# Side-chain changes in an antibody Fv against an Efquatrovirus transcriptional regulator

The site on this transcriptional regulator, from an unclassified Efquatrovirus, poses a problem of mixed chemistry. Aliphatic and aromatic side chains lie among acidic and basic ones, so a binder must cover nonpolar surface without stranding nearby charges away from water.

Target sequence: MHYKWTEKGTDSNKDYHFIMWHEEEYDDVVVRCTYGNGSIGSYSTQKIFSKGEERYIYDELDKMKERLYEWSHK

Starting Fv: VH: EVQLVESGGGLVKPGGSLRLSCAASGFTFDVYSDHWVRQAPGKGLEWVSSISSSFGSTYYADSVKGRFTISRDNSGNSLFLQMNSLRVEDTAVYYCARLTVIFGPGSVDRLLDNWGQGTLVTVSS VL: QSVLTQTPSASGTPGQRVTISCSGSRSILGKRSMYWFQQFPGAAPQLLIYRNDKRFSGVPARFSGSKSDTSASLAISGLRSEDEAHYYCAALLGFPSGTVFGGGTKVTVL

The predicted pose of the binder on its target:
Amino acid sequence: MHYKWTEKGTDSNKDYHFIMWHEEEYDDVVVRCTYGNGSIGSYSTQKIFSKGEERYIYDELDKMKERLYEWSHK
Amino acid sequence: EVQLVESGGGLVKPGGSLRLSCAASGFTFDVYSDHWVRQAPGKGLEWVSSISSSFGSTYYADSVKGRFTISRDNSGNSLFLQMNSLRVEDTAVYYCARLTVIFGPGSVDRLLDNWGQGTLVTVSS
Amino acid sequence: QSVLTQTPSASGTPGQRVTISCSGSRSILGKRSMYWFQQFPGAAPQLLIYRNDKRFSGVPARFSGSKSDTSASLAISGLRSEDEAHYYCAALLGFPSGTVFGGGTKVTVL
């Protein structure tokens, strides 16, 4: 089951699109974040949270957005 | 291209210590974890220890818990195995291995695809 | 004792199909991705198969993997002399708790 949500972007007409899921075969959580308007040319990053690392998810979501914003403005 | 090179193996007496190093040449963005895997002479492969790339969580086989410590430097280009209280049964070729990931749309492939050539540890009186 | 059990040897003549089995519990084979590694004498293991049946880059199509809830198999069709090696199945046991390897199968080409 994939969990999806969107957070308003800093730039006009751009948003952070999140998808998060549990991978049963590895018992970990994967989060992917894409910054853009949902078209080609968007910036993406991913993070895997192993068993026992779930407590870092909330803080890491903010870091993922920050990294994508910085990357998109280079 | 990532290349892994182990060093630090040698001959040591039971109860002694050794520190293994694994140097990664090249850089990868999609490293999931690093591992030590050993192979006793004429025997099969045995997982020893792992460290996660993201948060540095460490894991050990029961046979080495409390005696071995896996670590990585801040750059992630060097992996270490501190081996204390060595026993004859720890005699093996020690490989470092790197597990990388390929992210697809809604899927993740995990590849234990990079192995060093190994370093021999001999524990003998 | 390995959690994954492989027969210790298999053999065939050039051109034959050789199948290597790897058995284990439903809690591993029913849930975990299976991997296959090839190891030549004096060399490090090399990845052949990941995610049960996917060939790693550069692996010839004559290598194929399959899995059920209690068994995994590596098949080598069109056996060649260069396929003489040890073959290991493996599974990740909930990350990062470890990788378990089967005991290995030596394939001999007659």

All structures are computed, as is every verdict on whether binding improves, declines or holds; nothing is measured. Numbering is sequential along each chain. Binder residues are labelled heavy or light, and residues with neither label belong to the target. Each design builds on the best design so far.

## Heavy Gly106Val and light Leu92Arg

Heavy Gly106, in CDR-H3, has no persistent target contact, while light Leu92, in CDR-L3, rests against Tyr26. With heavy Gly106Val and light Leu92Arg, predicted affinity stays about where it was. The valine backbone hydrogen-bonds to Trp21, and the arginine gives up Tyr26. A gain and a loss may cancel, but the pair cannot establish this. Neither change is kept.

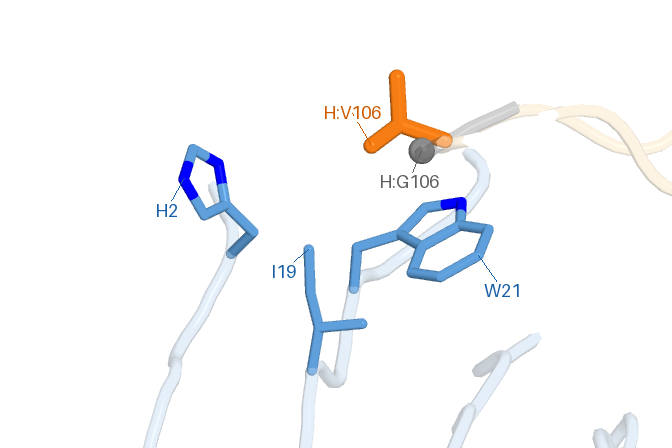
Heavy Gly106Val, with the old residue gray, the new side chain orange, and target His2, Ile19 and Trp21 blue. Each close-up shows one of several predicted models, with close polar atoms joined by dashes; the text follows the consensus of the predictions, so the two can differ.

## Heavy Gly104Leu

In CDR-H3, the backbone of heavy Gly104 hydrogen-bonds to Arg32. Following heavy Gly104Leu, the Fv is predicted to bind more strongly, and the change is carried forward. The leucine finds no lasting partner and the bond disappears, but heavy Phe103 now reaches Lys47. The benefit may be indirect, since replacing glycine restricts the shapes a loop can take.

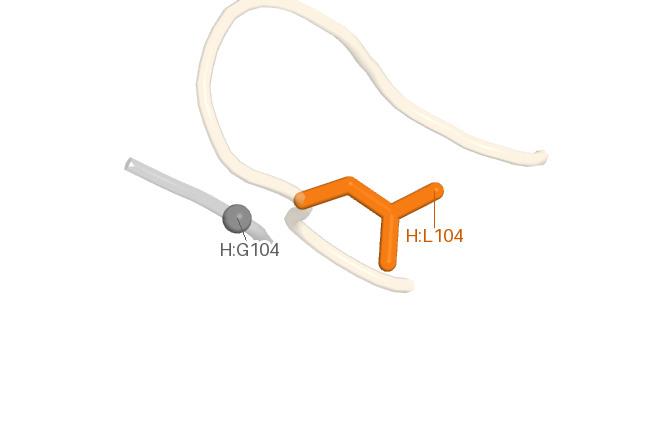
Heavy Gly104Leu, with no target residue near enough to draw.

## Heavy Ser54Asp

Heavy Ser54, in CDR-H2, hydrogen-bonds to Lys47. Carrying heavy Ser54Asp, the Fv is expected to bind much like the best design so far. The aspartate forms a salt bridge with Lys47, and light Phe95 gains contacts with Ile48 and Ser50. However, heavy Tyr32 loses those same partners and heavy Phe55 leaves Lys47, which may offset the gains. Serine stays.

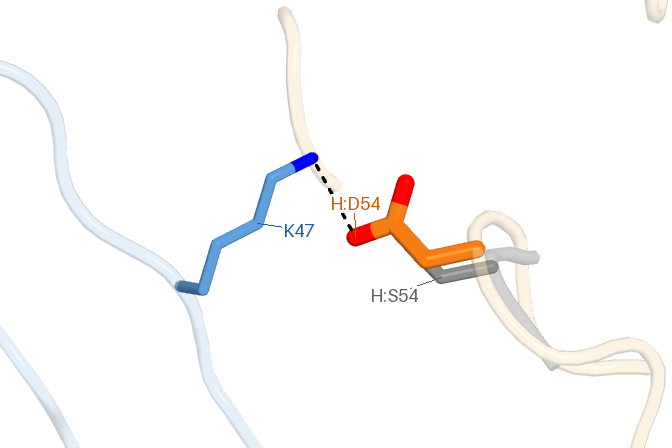
Heavy Ser54Asp beside target Lys47.

## Heavy Ser57Tyr and light Pro96Tyr

Heavy Ser57, in CDR-H2, hydrogen-bonds to Glu53, whereas light Pro96, in CDR-L3, has no regular partner. The Fv with heavy Ser57Tyr and light Pro96Tyr is predicted to bind less avidly than the best design so far. The heavy-chain tyrosine lies against Glu53 without bonding, and the light-chain one only grazes Ser50. Depriving a carboxylate of its hydrogen bond is a plausible cost, though either change could be responsible. Both are dropped.

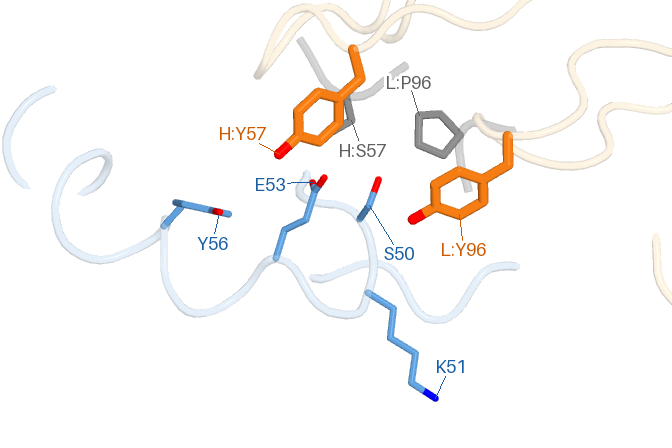
Heavy Ser57Tyr and light Pro96Tyr with target Ser50, Lys51, Glu53 and Tyr56.

## Heavy Gly106Leu

Heavy Gly106 at this stage just brushes Trp21. With heavy Gly106Leu, the modelled hold on the target tightens, and the change is kept. The leucine nestles against His2, Ile19 and Trp21, and its backbone bonds to Trp21. Nearby, the backbones of heavy Leu104 and heavy Pro105 bond to Arg32, and heavy Val108 meets Val30, although heavy Tyr32 and heavy Ser54 lose contacts.

Covering this largely nonpolar patch probably seats CDR-H3 on the target's strands. The shorter valine makes the same backbone bond without the packing, but its different background and accompanying change blur the comparison.

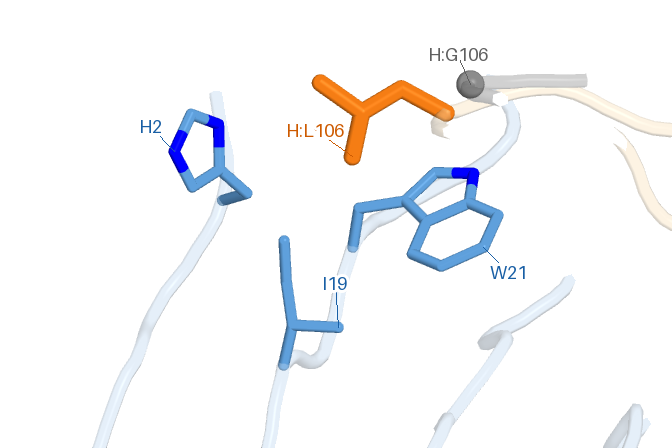
Heavy Gly106Leu with target His2, Ile19 and Trp21.

## Light Arg32Tyr

Light Arg32, in CDR-L1, hydrogen-bonds to the Glu25 backbone and lies along Glu25 and Tyr26. With light Arg32Tyr, predicted affinity falls. The tyrosine still touches Glu25 but loses the bond and the Tyr26 contact, and heavy Val108 leaves Val30. A flexible, positively charged donor seems to suit this acidic region better than a ring. Arginine is retained.

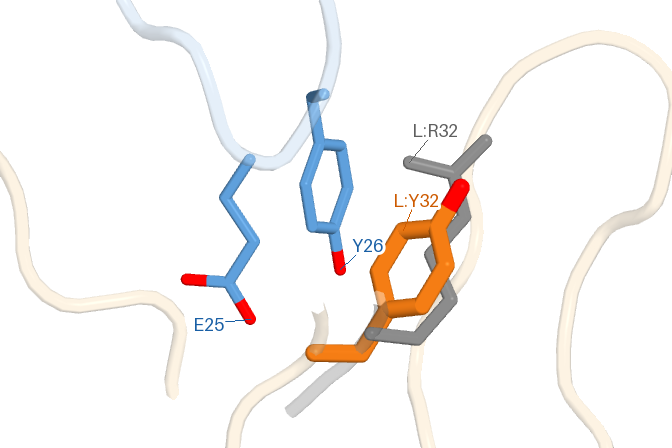
Light Arg32Tyr with target Glu25 and Tyr26.

## Heavy Tyr59Arg

Heavy Tyr59, in CDR-H2, skims the loop residues Ser50, Lys51 and Glu53. Following heavy Tyr59Arg, the Fv is computed to bind more weakly, so tyrosine stays. The arginine makes only marginal contact with Lys51. Repulsion between the positive charges is possible, but such faint contacts do not explain the result.

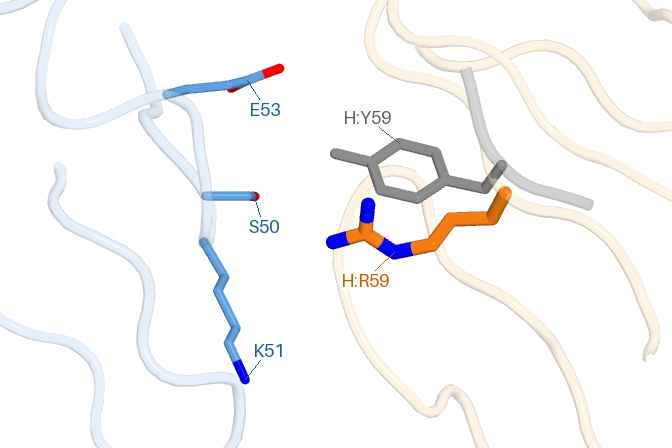
Heavy Tyr59Arg with target Ser50, Lys51 and Glu53.

## Heavy Phe55Tyr and light Leu93Glu

Heavy Phe55, in CDR-H2, sits among Phe49, Glu53, Tyr56 and Glu60, while light Leu93, in CDR-L3, grazes Tyr26. Carrying heavy Phe55Tyr and light Leu93Glu, the Fv is expected to be a far weaker binder than the best design so far. The tyrosine keeps the same neighbours and adds a hydrogen bond to Glu60, and the glutamate remains peripheral, so contacts alone do not account for the drop. Burying a hydroxyl or bringing a negative charge toward an acidic region could each be costly. Neither change is kept.

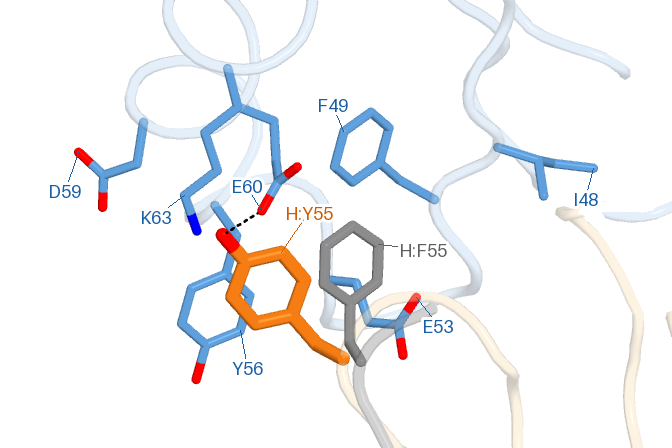
Heavy Phe55Tyr among target residues including Phe49, Glu53, Tyr56 and Glu60.

## Light Ser33Tyr

Light Ser33, in CDR-L1, bonds to Glu25 through both backbone and side chain. The Fv with light Ser33Tyr is predicted to bind far less avidly. The ring lies against Glu25 and Tyr26, but those bonds vanish. Other contacts rearrange: light Tyr35 gains a bond to Tyr26, for example, while heavy Leu106 loses its packing against Trp21. The bulk probably disrupts a close polar fit, and serine is retained.

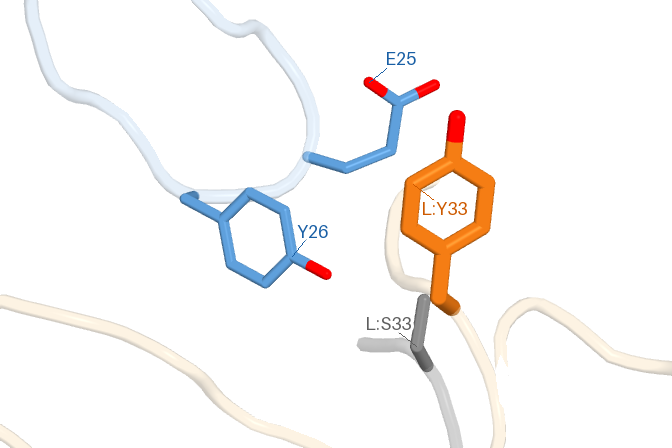
Light Ser33Tyr with target Glu25 and Tyr26.

## Light Arg32Phe

Light Arg32 still bonds to the Glu25 backbone and rests on Glu25 and Tyr26. With light Arg32Phe, the modelled hold on the target loosens sharply, and the change is discarded. The complex cannot be placed reliably, so its contacts are unknown. As with tyrosine, losing arginine's charge and hydrogen bond is a likely cause, and phenylalanine offers no polar group at all.

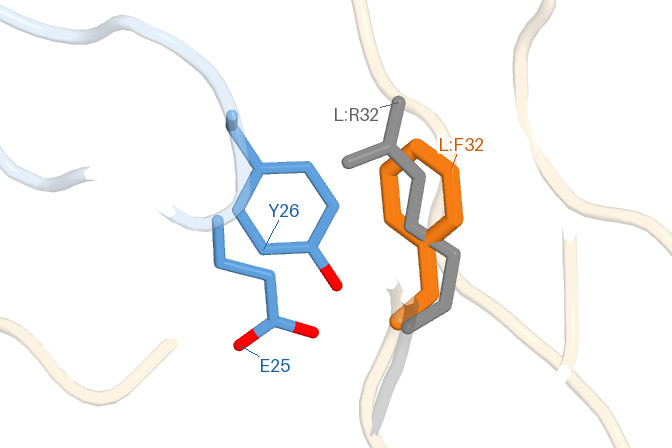
Light Arg32Phe laid onto the earlier design's pose, with target Glu25 and Tyr26.

## Light Pro96Asn

Light Pro96 now makes glancing contact with Ser50. With light Pro96Asn, predicted affinity rises, and the change is carried forward. The asparagine backbone hydrogen-bonds to Ser50. Heavy Tyr59 also bonds to the Lys51 backbone, and the heavy Val108 backbone to Glu23, though some packing is lost elsewhere. Removing proline may let the main chain settle against the target loop. The earlier tyrosine, paired with another change, makes no such bond, so a compact side chain may also matter.

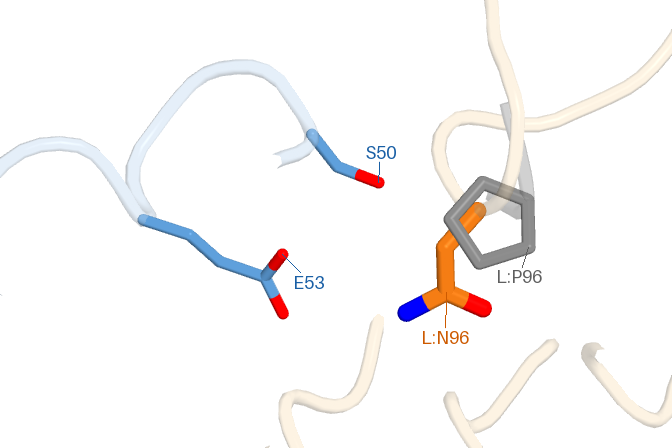
Light Pro96Asn with target Ser50 and Glu53.

## Heavy Arg110Glu

Heavy Arg110, in CDR-H3, forms salt bridges with Glu23 and Asp28 and leans on Tyr26. Following heavy Arg110Glu, the Fv is predicted to bind far more weakly. No dependable structure of the complex emerges. Reversing the charge presumably turns attraction to these carboxylates into repulsion. Arginine stays.

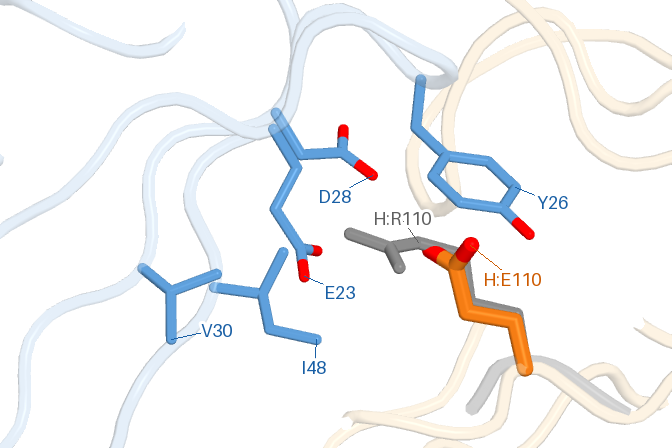
Heavy Arg110Glu laid onto the earlier design's pose, with target residues including Glu23, Tyr26 and Asp28.

## Heavy Phe29Asp and heavy Val31Asp

In CDR-H1, heavy Phe29 has no sustained target contact and heavy Val31 touches Ile48. Carrying heavy Phe29Asp and heavy Val31Asp, the Fv is expected to be a stronger binder than the best design so far, and both changes are kept. Heavy Asp31 retains Ile48 and adds a salt bridge to Lys47, while heavy Asp29 has no partner. Heavy Phe103 regains Lys47 and heavy Leu106 its packing against Trp21, although light Lys31 and light Arg32 lose salt bridges to Asp27. The new charge pair may contribute, but neither change is tested alone.

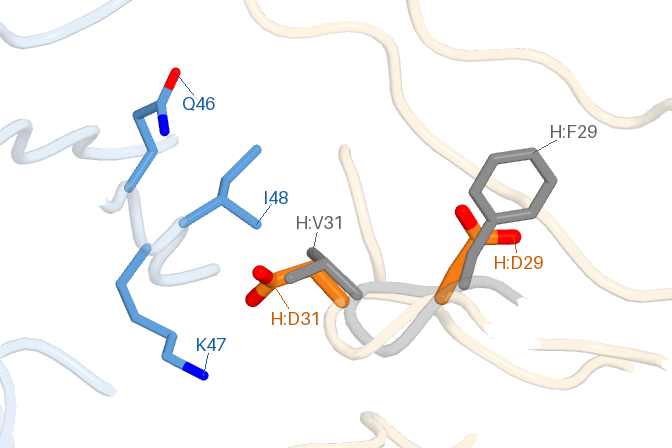
Heavy Val31Asp and heavy Phe29Asp with target Gln46, Lys47 and Ile48.

## Heavy Pro105Ala

Heavy Pro105, in CDR-H3, bonds to Arg32 through its backbone. The Fv with heavy Pro105Ala is predicted to bind about as avidly as the best design so far. Alanine makes the same bond, suggesting that the main chain matters more here than the ring. Proline is left in place.

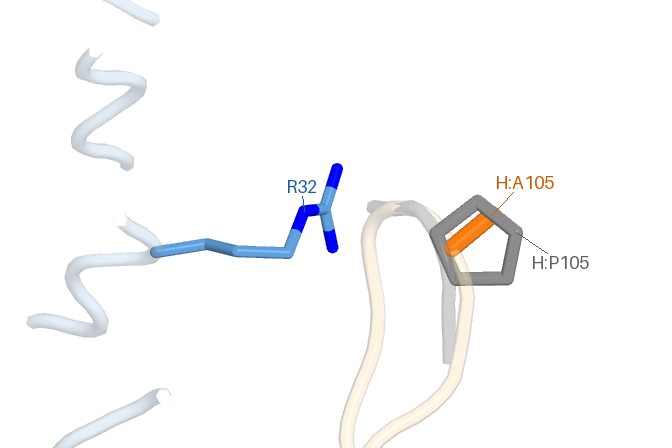
Heavy Pro105Ala beside target Arg32.

## Heavy Ser54Arg

Heavy Ser54 again hydrogen-bonds to Lys47. With heavy Ser54Arg, the computed hold on the target is essentially unchanged. The arginine lies against Lys47 despite their like charges, and heavy Asp31 loses its salt bridge. That this costs so little is unexplained, although the similar result with aspartate suggests that water screens charges around this lysine. The change is not kept.

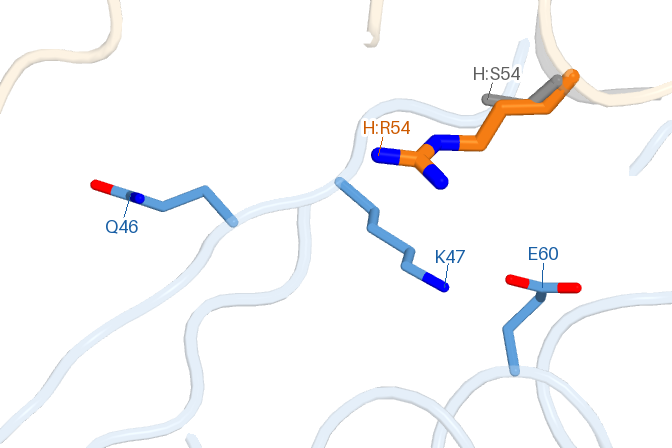
Heavy Ser54Arg with target Gln46, Lys47 and Glu60.

## Heavy Ser107Lys and light Phe95Leu

Heavy Ser107, in CDR-H3, brushes Trp21 and Glu23. Light Phe95, in CDR-L3, covers Ile48 and Ser50, and its backbone bonds to Asp28. With heavy Ser107Lys and light Phe95Leu, predicted affinity falls steeply. The lysine remains peripheral, the leucine keeps only Ile48, and heavy Phe103 leaves Lys47. The lost contacts point toward the missing ring, but a cost from the lysine cannot be excluded. Both changes are dropped.

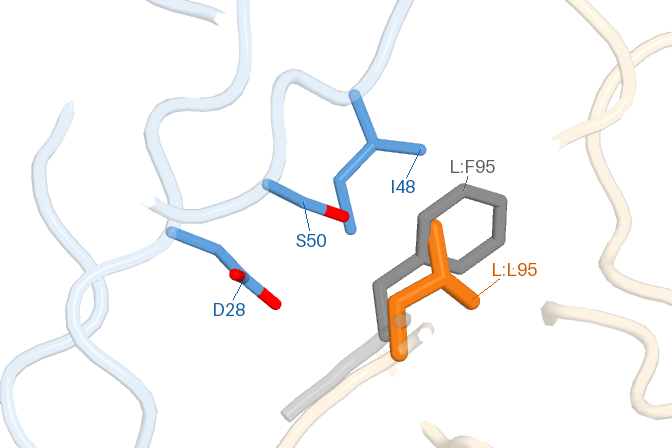
Light Phe95Leu with target Asp28, Ile48 and Ser50.

## Light Gly98Ala

Light Gly98, in CDR-L3, makes no consistent contact with the target. Following light Gly98Ala, the Fv is predicted to bind about as strongly as before. Alanine likewise finds no partner, and light Phe95 slips off Ser50, apparently at little cost. Glycine is retained.

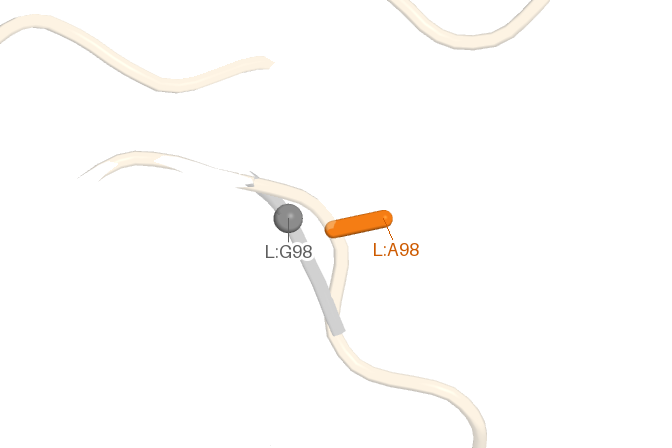
Light Gly98Ala, with no target residue near enough to draw.

## The final design

The best design overall combines heavy Phe29Asp, heavy Val31Asp, heavy Gly104Leu, heavy Gly106Leu and light Pro96Asn. It is predicted to bind far better than the starting Fv, and its interface is modelled with confidence.

Final Fv: VH: EVQLVESGGGLVKPGGSLRLSCAASGFTDDDYSDHWVRQAPGKGLEWVSSISSSFGSTYYADSVKGRFTISRDNSGNSLFLQMNSLRVEDTAVYYCARLTVIFLPLSVDRLLDNWGQGTLVTVSS VL: QSVLTQTPSASGTPGQRVTISCSGSRSILGKRSMYWFQQFPGAAPQLLIYRNDKRFSGVPARFSGSKSDTSASLAISGLRSEDEAHYYCAALLGFNSGTVFGGGTKVTVL

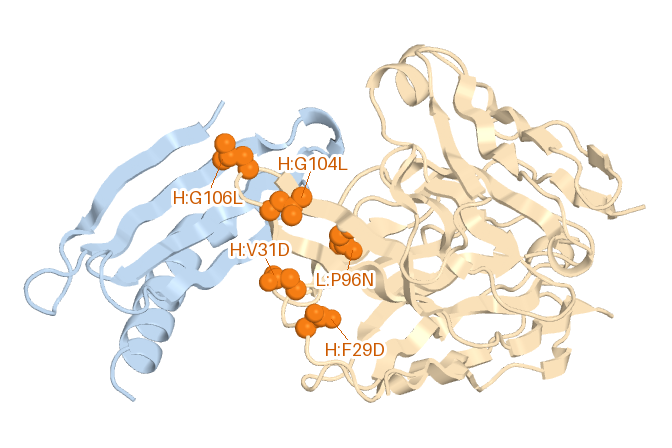
The whole final complex, with the target pale blue, the binder pale orange and side chains that differ from the start as orange spheres.

## What this target wants from a binder

The predictions favor positive charge and hydrogen-bond donors along the acidic stretch: heavy Arg110 at Glu23 and Asp28, and light Arg32 with the small light Ser33 at Glu25. They favor nonpolar side chains nearby, with heavy Leu106 on Ile19 and Trp21, the rings of heavy Phe103 and light Phe95 around Ile48, and heavy Phe55 against Phe49 and Tyr56. Heavy Ser52 and heavy Ser57 supply compact hydroxyl partners for Glu53. Support for these rings and heavy-chain serines comes only from contacts or paired changes.

The models also favor leucine at heavy position 104 and asparagine at light position 96, probably for loop shape, and aspartates at heavy positions 29 and 31 taken together. Heavy positions 54 and 105 and light position 98 tolerate the changes tried. The predictions argue against aromatic rings at light positions 32 and 33, arginine at heavy position 59, and a negative charge at heavy position 110.